# Designing a nanobody against a Paenibacillus DUF1292 protein

The target is a DUF1292 domain-containing protein from Paenibacillus.

Target sequence: MNVHIESADMKKNEDGHFIGHTLFSIEGYKDSYELTFFSKRGKEWDYSINFAKESGKEEDLLTIDKLIEEDDDLFDQLLDAALDSMEPTASE

Starting nanobody, numbered sequentially: QLQLVESGGGLVQAGGSMRLSCAASGTLDIRAMGWHRQAPGKQRELVAKIGRASIDYDDSVKGRFTISRDNTKNTVYLQMNSLKVEDTAVYYCAAWVLDDGYNLYWGQGTQVTVSS

Predicted complex (target, then binder):
């Protein structure tokens, strides 16, 4: 399954929590989607999916939501795109 | 804390091959591992990075270098083929870690010298 990353971001908010977004499309699906990430400490992640641009087929949205839930590699690809947008702090 | 133990390195003739390895020890959650290199008088630059679902290479090493991960996790290898004099540098293992922030940990570095 080929995924195309359109854009991604991740940052820590004032409370020190991670909030990020990955905008993407998947081969075989016409719409663009946005996966929104949230984590307090980066160890466990909450996420939700929506259309990135225009609202498209809800049936497809639900299908992709299920694919992400069931495929840890797909989830990690989308999360890593968002994490890679951050500048890490170097450790001594 | 996280410690990165590098092995490999040394002197090799141009056109030759060398393999670096890096083992991480500790309890931190590692998202990615890889190598940077620093040539004399230059900034440290990314060479190769292997994440949970992706691999990224600097353009100057594509087709010549291969990063891979051991099934036991937390150990990565860099196979360097068709080495050039310009590959001469200190190679630093790196780990990208989510632990109270997004942190980058470094190994002590290993010298790779490519002679003409």
């Amino acid at each position: 399954m080929n995924v195309h990353i359109e854009s991604a971001d991740m940052k820590k908010n004032e409370d020190g929590h991670f909030i990020g977004h990955t905008l993407f499309s998947i081969e075989g699906y016409k719409d663009s989607y946005e996966l929104t990430f949230f984590s307090k400490r980066g160890k466990e992640w909450d996420y939700s999916i929506n259309f990135a641009k225009e609202s498209g087929k809800e049936e497809d949205l639900l299908t992709i939501d299920k694919l992400i839930e069931e495929d840890d590699d797909l989830f990690d690809q989308l999360l890593d795109a968002a994490l890679d947008s951050m500048e890490p702090t170097a450790s001594e | 804390q996280l410690q990165l133990v590098e092995s490999g390195g040394g002197l090799v003739q141009a056109g030759g091959s060398m393999r670096l390895s890096c083992a991480a020890s500790g309890t931190l959650d590692i998202r990615a591992m890889g190598w940077h290199r620093q040539a004399p008088g230059k900034q440290r630059e990314l060479v190769a990075k292997i994440g949970r679902a992706s691999i990224d290479y600097d353009d100057s090493v594509k087709g010549r270098f291969t990063i891979s991960r051991d099934n036991t996790k937390n150990t990565v290898y860099l196979q360097m083929n068709s080495l050039k004099v310009e590959d001469t540098a200190v190679y630093y293992c790196a780990a990208w870690v989510l632990d109270d922030g997004y942190n980058l940990y470094w190994g002590q570095g290993t010298q790779v010298t490519v002679s003409s």

Every structure and binding outcome here is a computational prediction, not a measurement.

## Trial 1: N103Y

Q: What does tyrosine do in place of N103, in the nanobody's CDR3 loop?

A: Computed binding goes up, and the N103Y design becomes the incumbent. Asparagine only grazes the target's P88, T89 and S91, whereas tyrosine rests against T89. Binder L98 and D100 also gain packing with target W45 and R41, respectively, so the benefit may be partly indirect.

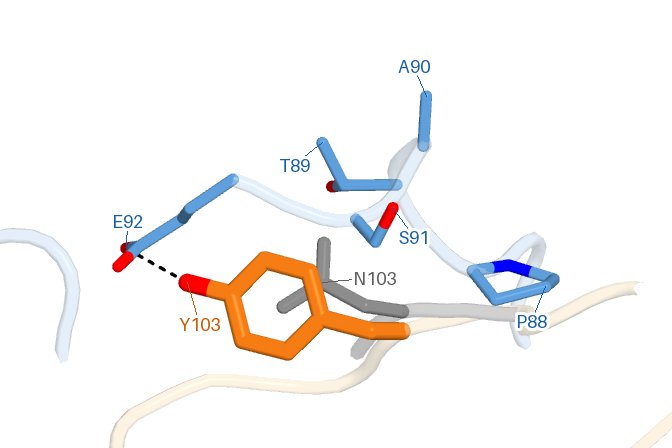
N103Y beside target P88, T89 and S91, with the old side chain gray, the new one orange and target residues blue. Throughout, dashed lines are the polar contacts of just the one model drawn; a bond that most other predictions lack is treated as absent in the text.

## Trial 2: Y102H

Q: Can histidine replace the neighboring CDR3 tyrosine?

A: Y102H sends computed binding sharply down. Tyrosine nestles against target F18, L83, M86 and P88 and hydrogen-bonds to the backbones of L83 and T89. Histidine yields no reliable pose, perhaps because its smaller, more polar ring suits this hydrophobic patch poorly.

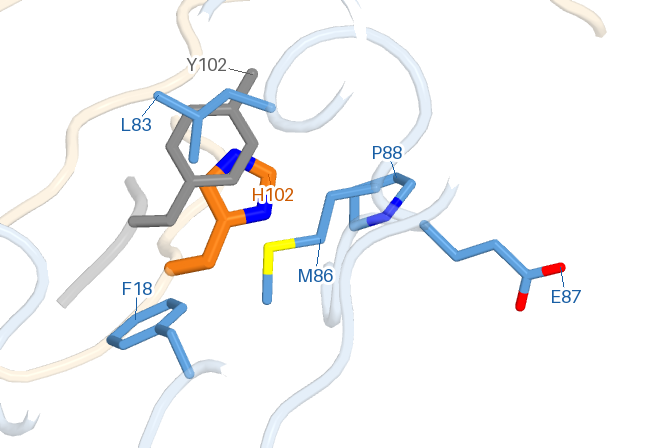
Y102H with target F18, L83, M86 and P88.

## Trial 3: Y102K

Q: How about lysine at the same position?

A: Computed binding goes far down with Y102K, and the nanobody cannot be placed with confidence. A flexible, charged chain is probably a poor match for the nonpolar surface that tyrosine covers.

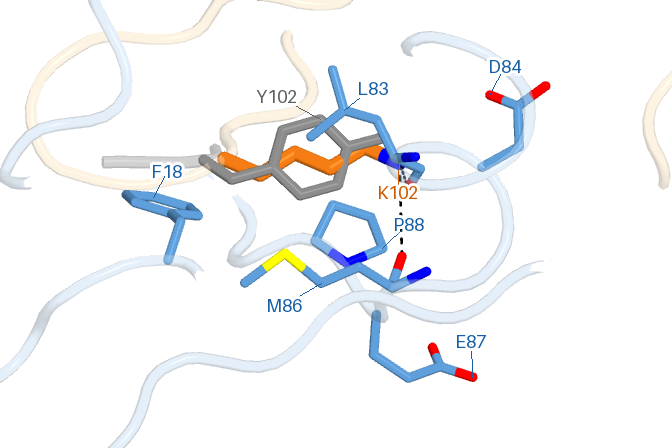
Y102K near target F18, L83, M86 and P88.

## Trial 4: Y102W

Q: What if the ring grows to tryptophan?

A: Y102W leaves computed binding about level, so tyrosine stays. Tryptophan loses target F18 but keeps L83, M86 and P88, adding a hydrogen bond to the M86 backbone. Either large aromatic seems to serve.

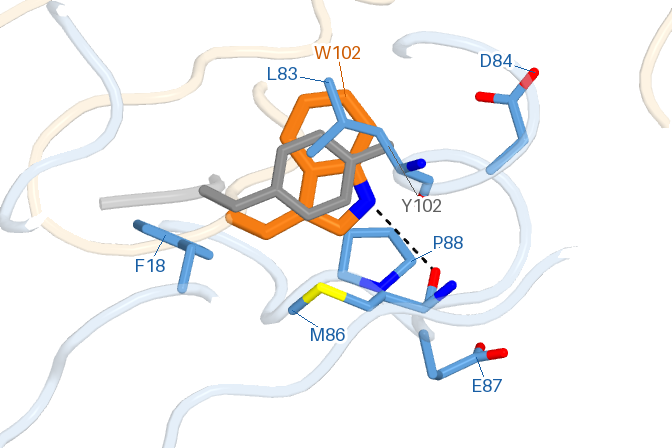
Y102W alongside target F18, L83, M86 and P88.

## Trial 5: L104I

Q: Does swapping CDR3's L104 for its isomer matter?

A: Computed binding holds steady with L104I, and leucine stays. Isoleucine retains the packing on target P88 and the backbone pairing with T89. Added contact with A90 and backbone hydrogen bonding with S91 bring no clear benefit.

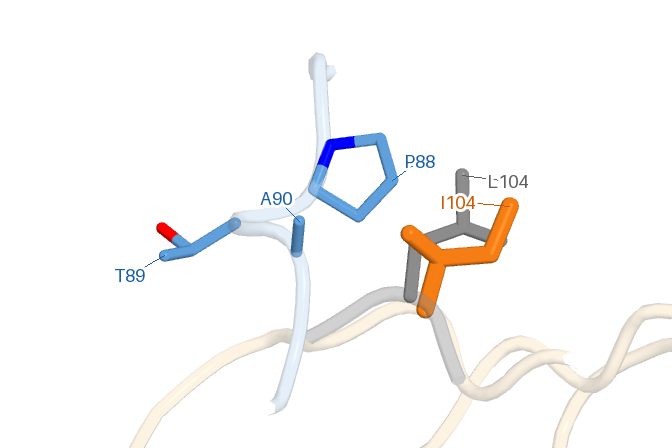
L104I beside target P88, T89 and A90.

## Trial 6: R31K

Q: In CDR1, what follows from trading arginine for another positive residue?

A: With R31K, computed binding goes down. Arginine forms salt bridges with D76 and D80 on a target helix. Lysine gives these up and hydrogen-bonds to the backbone of target G42. It still touches target L83, but binder L98 and Y102 lose their packing there, which may contribute.

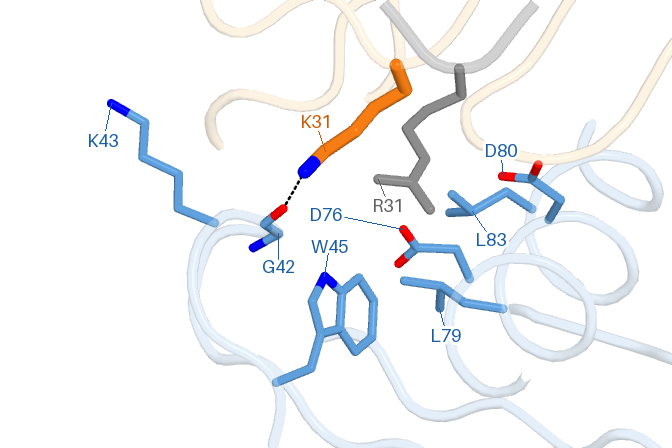
R31K with target G42, D76, D80 and L83.

## Trial 7: D100P

Q: How does CDR3 respond to proline in place of aspartate?

A: D100P makes little difference to computed binding and is not kept. Proline still leans on target R41 but lacks aspartate's salt bridge and backbone hydrogen bond to it. Those bonds may be dispensable, or offset by new binder contacts with target D76, L79 and D80.

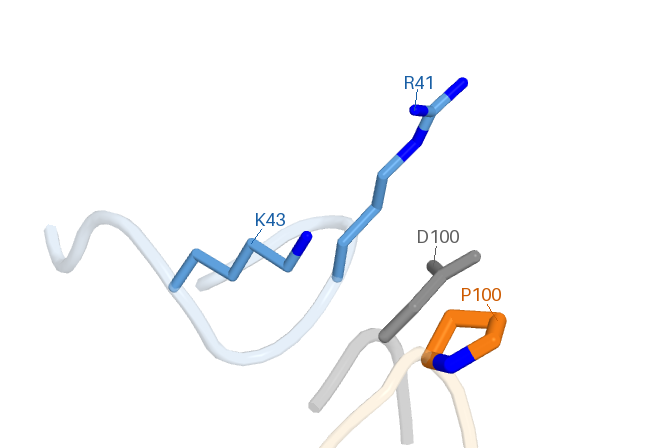
D100P near target R41 and K43.

## Trial 8: L104Y

Q: What does an aromatic ring do at binder position 104?

A: Computed binding goes down with L104Y. Tyrosine keeps leucine's contacts with target P88 and T89 and adds A90 and S91, much as isoleucine does. The contacts alone do not explain the drop.

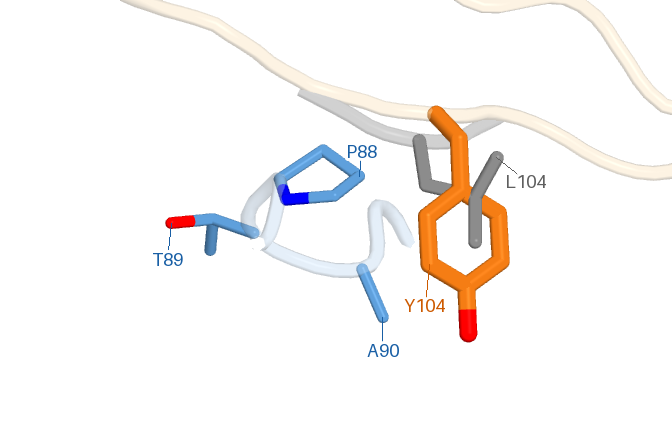
L104Y alongside target P88, T89 and A90.

## Trial 9: R31A

Q: What happens when CDR1's arginine is trimmed to alanine?

A: R31A leaves computed binding essentially unchanged, and arginine stays. The salt bridges to target D76 and D80 vanish, and alanine only brushes L83. Binder R52 gains contacts with target L79 and D80, possibly compensating. Losing those bridges therefore cannot by itself explain the lysine result.

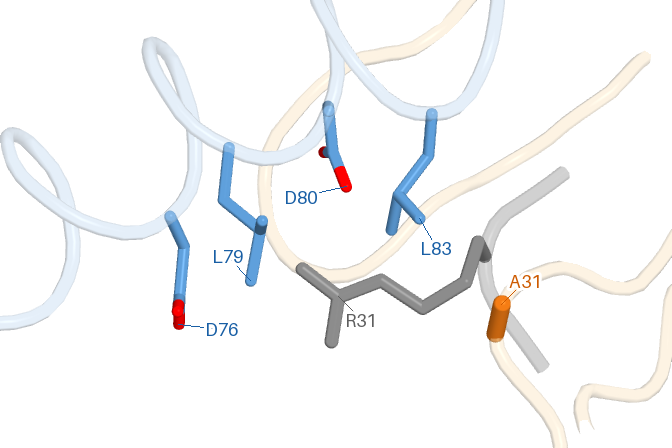
R31A beside target D76, L79, D80 and L83.

## Trial 10: R31H

Q: And histidine in that spot?

A: Computed binding is again about level, so R31H is not adopted. Histidine trades the salt bridges for packing on target D80 and a hydrogen bond to D84, while keeping L83. This helix appears to accept several arrangements.

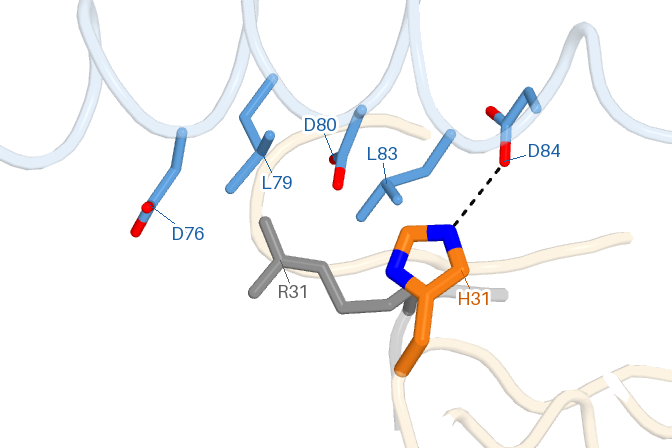
R31H with target D76, D80, L83 and D84.

## Trial 11: Y103T

Q: How does threonine compare with the incumbent's Y103?

A: Y103T takes computed binding down. Tyrosine lies against target T89, while the smaller threonine touches S91 instead. Whether that shift causes the drop is unclear.

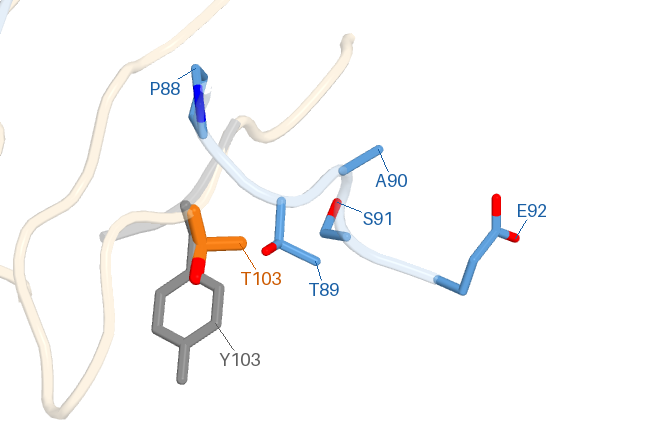
Y103T near target P88, T89 and S91.

## Trial 12: L104T

Q: What about threonine one step along CDR3?

A: Computed binding goes down with L104T. The backbone pairs with target T89 and now S91, but leucine's packing against P88 is gone. Together with the isoleucine and tyrosine results, this suggests a preference for a medium-sized aliphatic side chain.

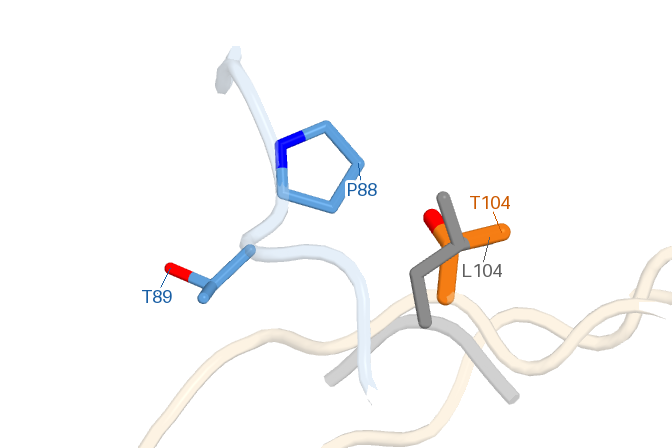
L104T beside target P88 and T89.

## Trial 13: Y103K

Q: What does a positive charge do at binder position 103?

A: Computed binding goes up, and Y103K enters the incumbent. Lysine gives up tyrosine's packing on target T89 and only skims P88, T89 and S91, so the contacts do not explain the gain. General attraction to this acidic target is one possibility.

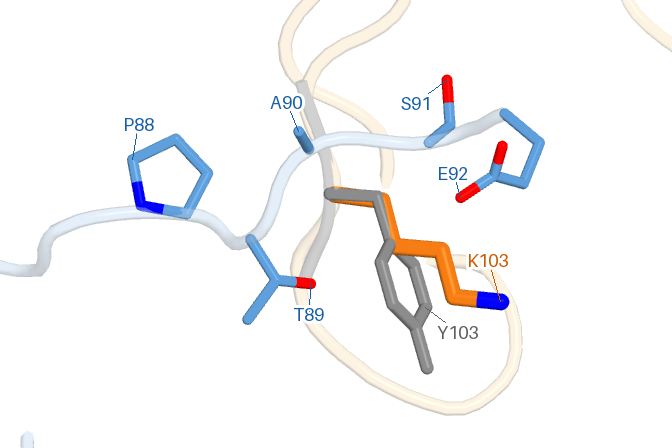
Y103K with target P88, T89, S91 and E92.

## Trial 14: R31K

Q: With K103 in the nanobody, how does lysine fare at position 31?

A: This time R31K drives computed binding steeply down. The incumbent's arginine bridges to target D76 and D80 and lies against L83. The lysine variant has no trustworthy pose, leaving the structural cause unknown.

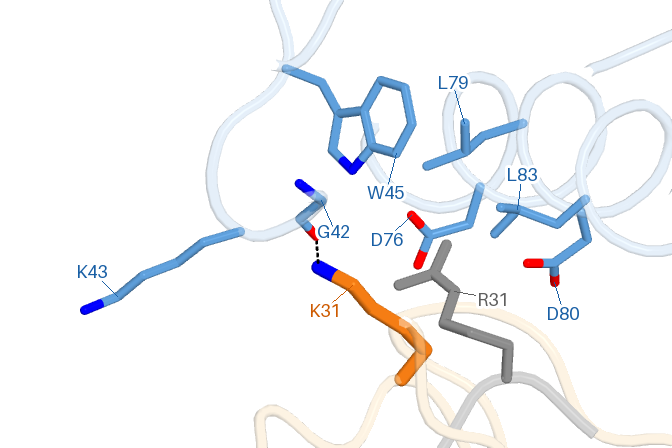
R31K near target D76, D80 and L83.

## Trial 15: G51S

Q: What comes of giving CDR2's glycine a small polar side chain?

A: G51S moves computed binding up and joins K103 in the incumbent. Glycine makes no lasting contact, whereas serine sits against target D80 and hydrogen-bonds to D84. Binder R52 also gains packing on target Q77 and a backbone hydrogen bond to D80. A compact hydroxyl donor plausibly suits this acidic helix face.

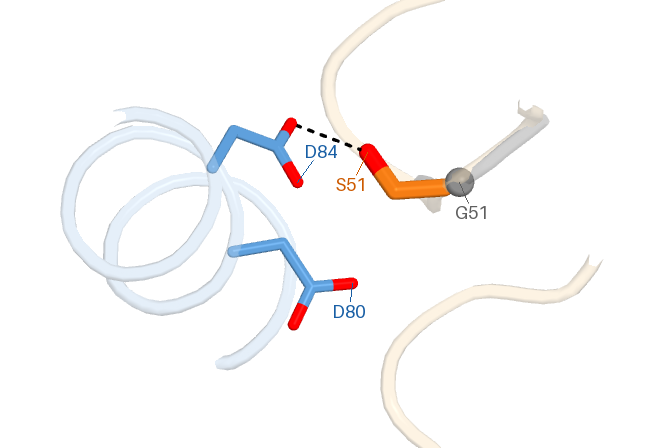
G51S beside target D80 and D84.

## Trial 16: R52G

Q: What if the next CDR2 residue loses its side chain?

A: Computed binding hardly moves with R52G, and the incumbent stands. Arginine's salt bridge to target D76 disappears, along with its packing on D76, Q77 and D80. The backbone hydrogen bond to D80 survives, suggesting that the main chain matters more here.

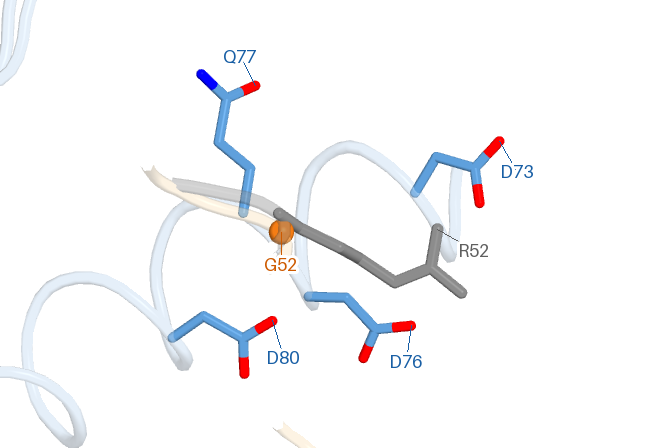
R52G with target D76, Q77 and D80.

## Trial 17: Y102N

Q: Can asparagine take over from CDR3's Y102?

A: Computed binding goes far down with Y102N. Asparagine keeps target M86, P88 and the backbone pairing with T89, but loses F18, L83 and E87. Binder R31 also shifts from target D76 toward D84. As with histidine and lysine, the likely problem is the absence of a large hydrophobic ring.

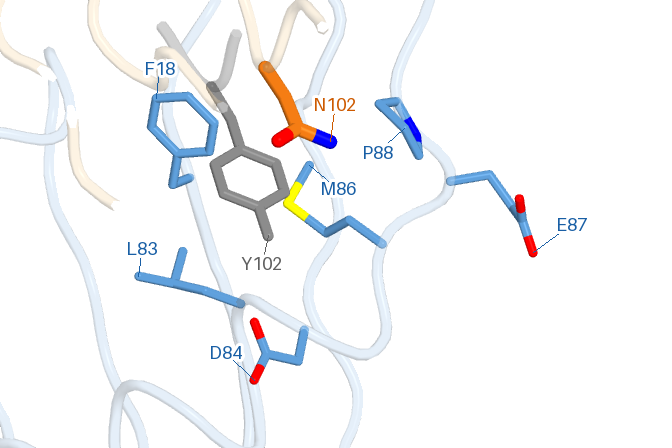
Y102N alongside target F18, L83, M86, E87 and P88.

## The final design: G51S+N103K

The best design is the incumbent from trial 15. It carries G51S+N103K relative to the starting nanobody, and its computed binding is far higher, with a confidently predicted interface.

Final sequence: QLQLVESGGGLVQAGGSMRLSCAASGTLDIRAMGWHRQAPGKQRELVAKISRASIDYDDSVKGRFTISRDNTKNTVYLQMNSLKVEDTAVYYCAAWVLDDGYKLYWGQGTQVTVSS

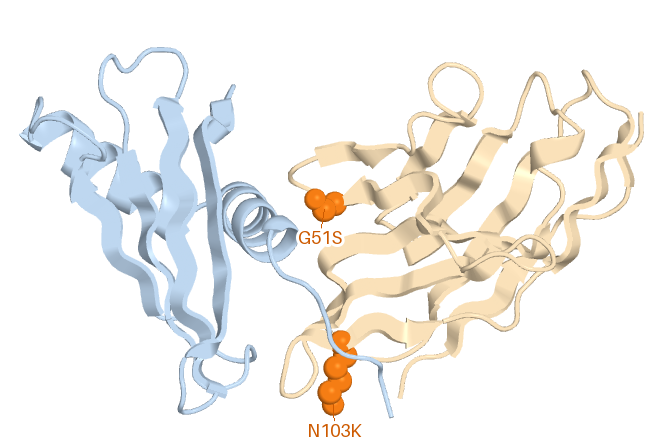
The final complex, with the target pale blue, the binder pale orange and the side chains of G51S+N103K as orange spheres.

## What this target wants from a binder

In CDR3, the predictions favor a large aromatic, tyrosine or tryptophan, at position 102, covering the target's hydrophobic patch around L83, M86 and P88. They favor leucine or isoleucine at binder position 104, against target P88, with the loop's backbone paired to target T89 and S91. Lysine fares best of the residues tried at binder position 103, despite little direct contact.

Along the target's acidic helix, the favored design has serine at binder position 51, reaching target D80 and D84. Binder K49 and S54 also bond to D84, though neither is varied. The salt bridges from binder R31, R52 and D100 can be given up one position at a time with little predicted cost.

The predictions argue against lysine at binder position 31, threonine at 103, and threonine or tyrosine at 104. At position 102, they strongly disfavor histidine, lysine and asparagine.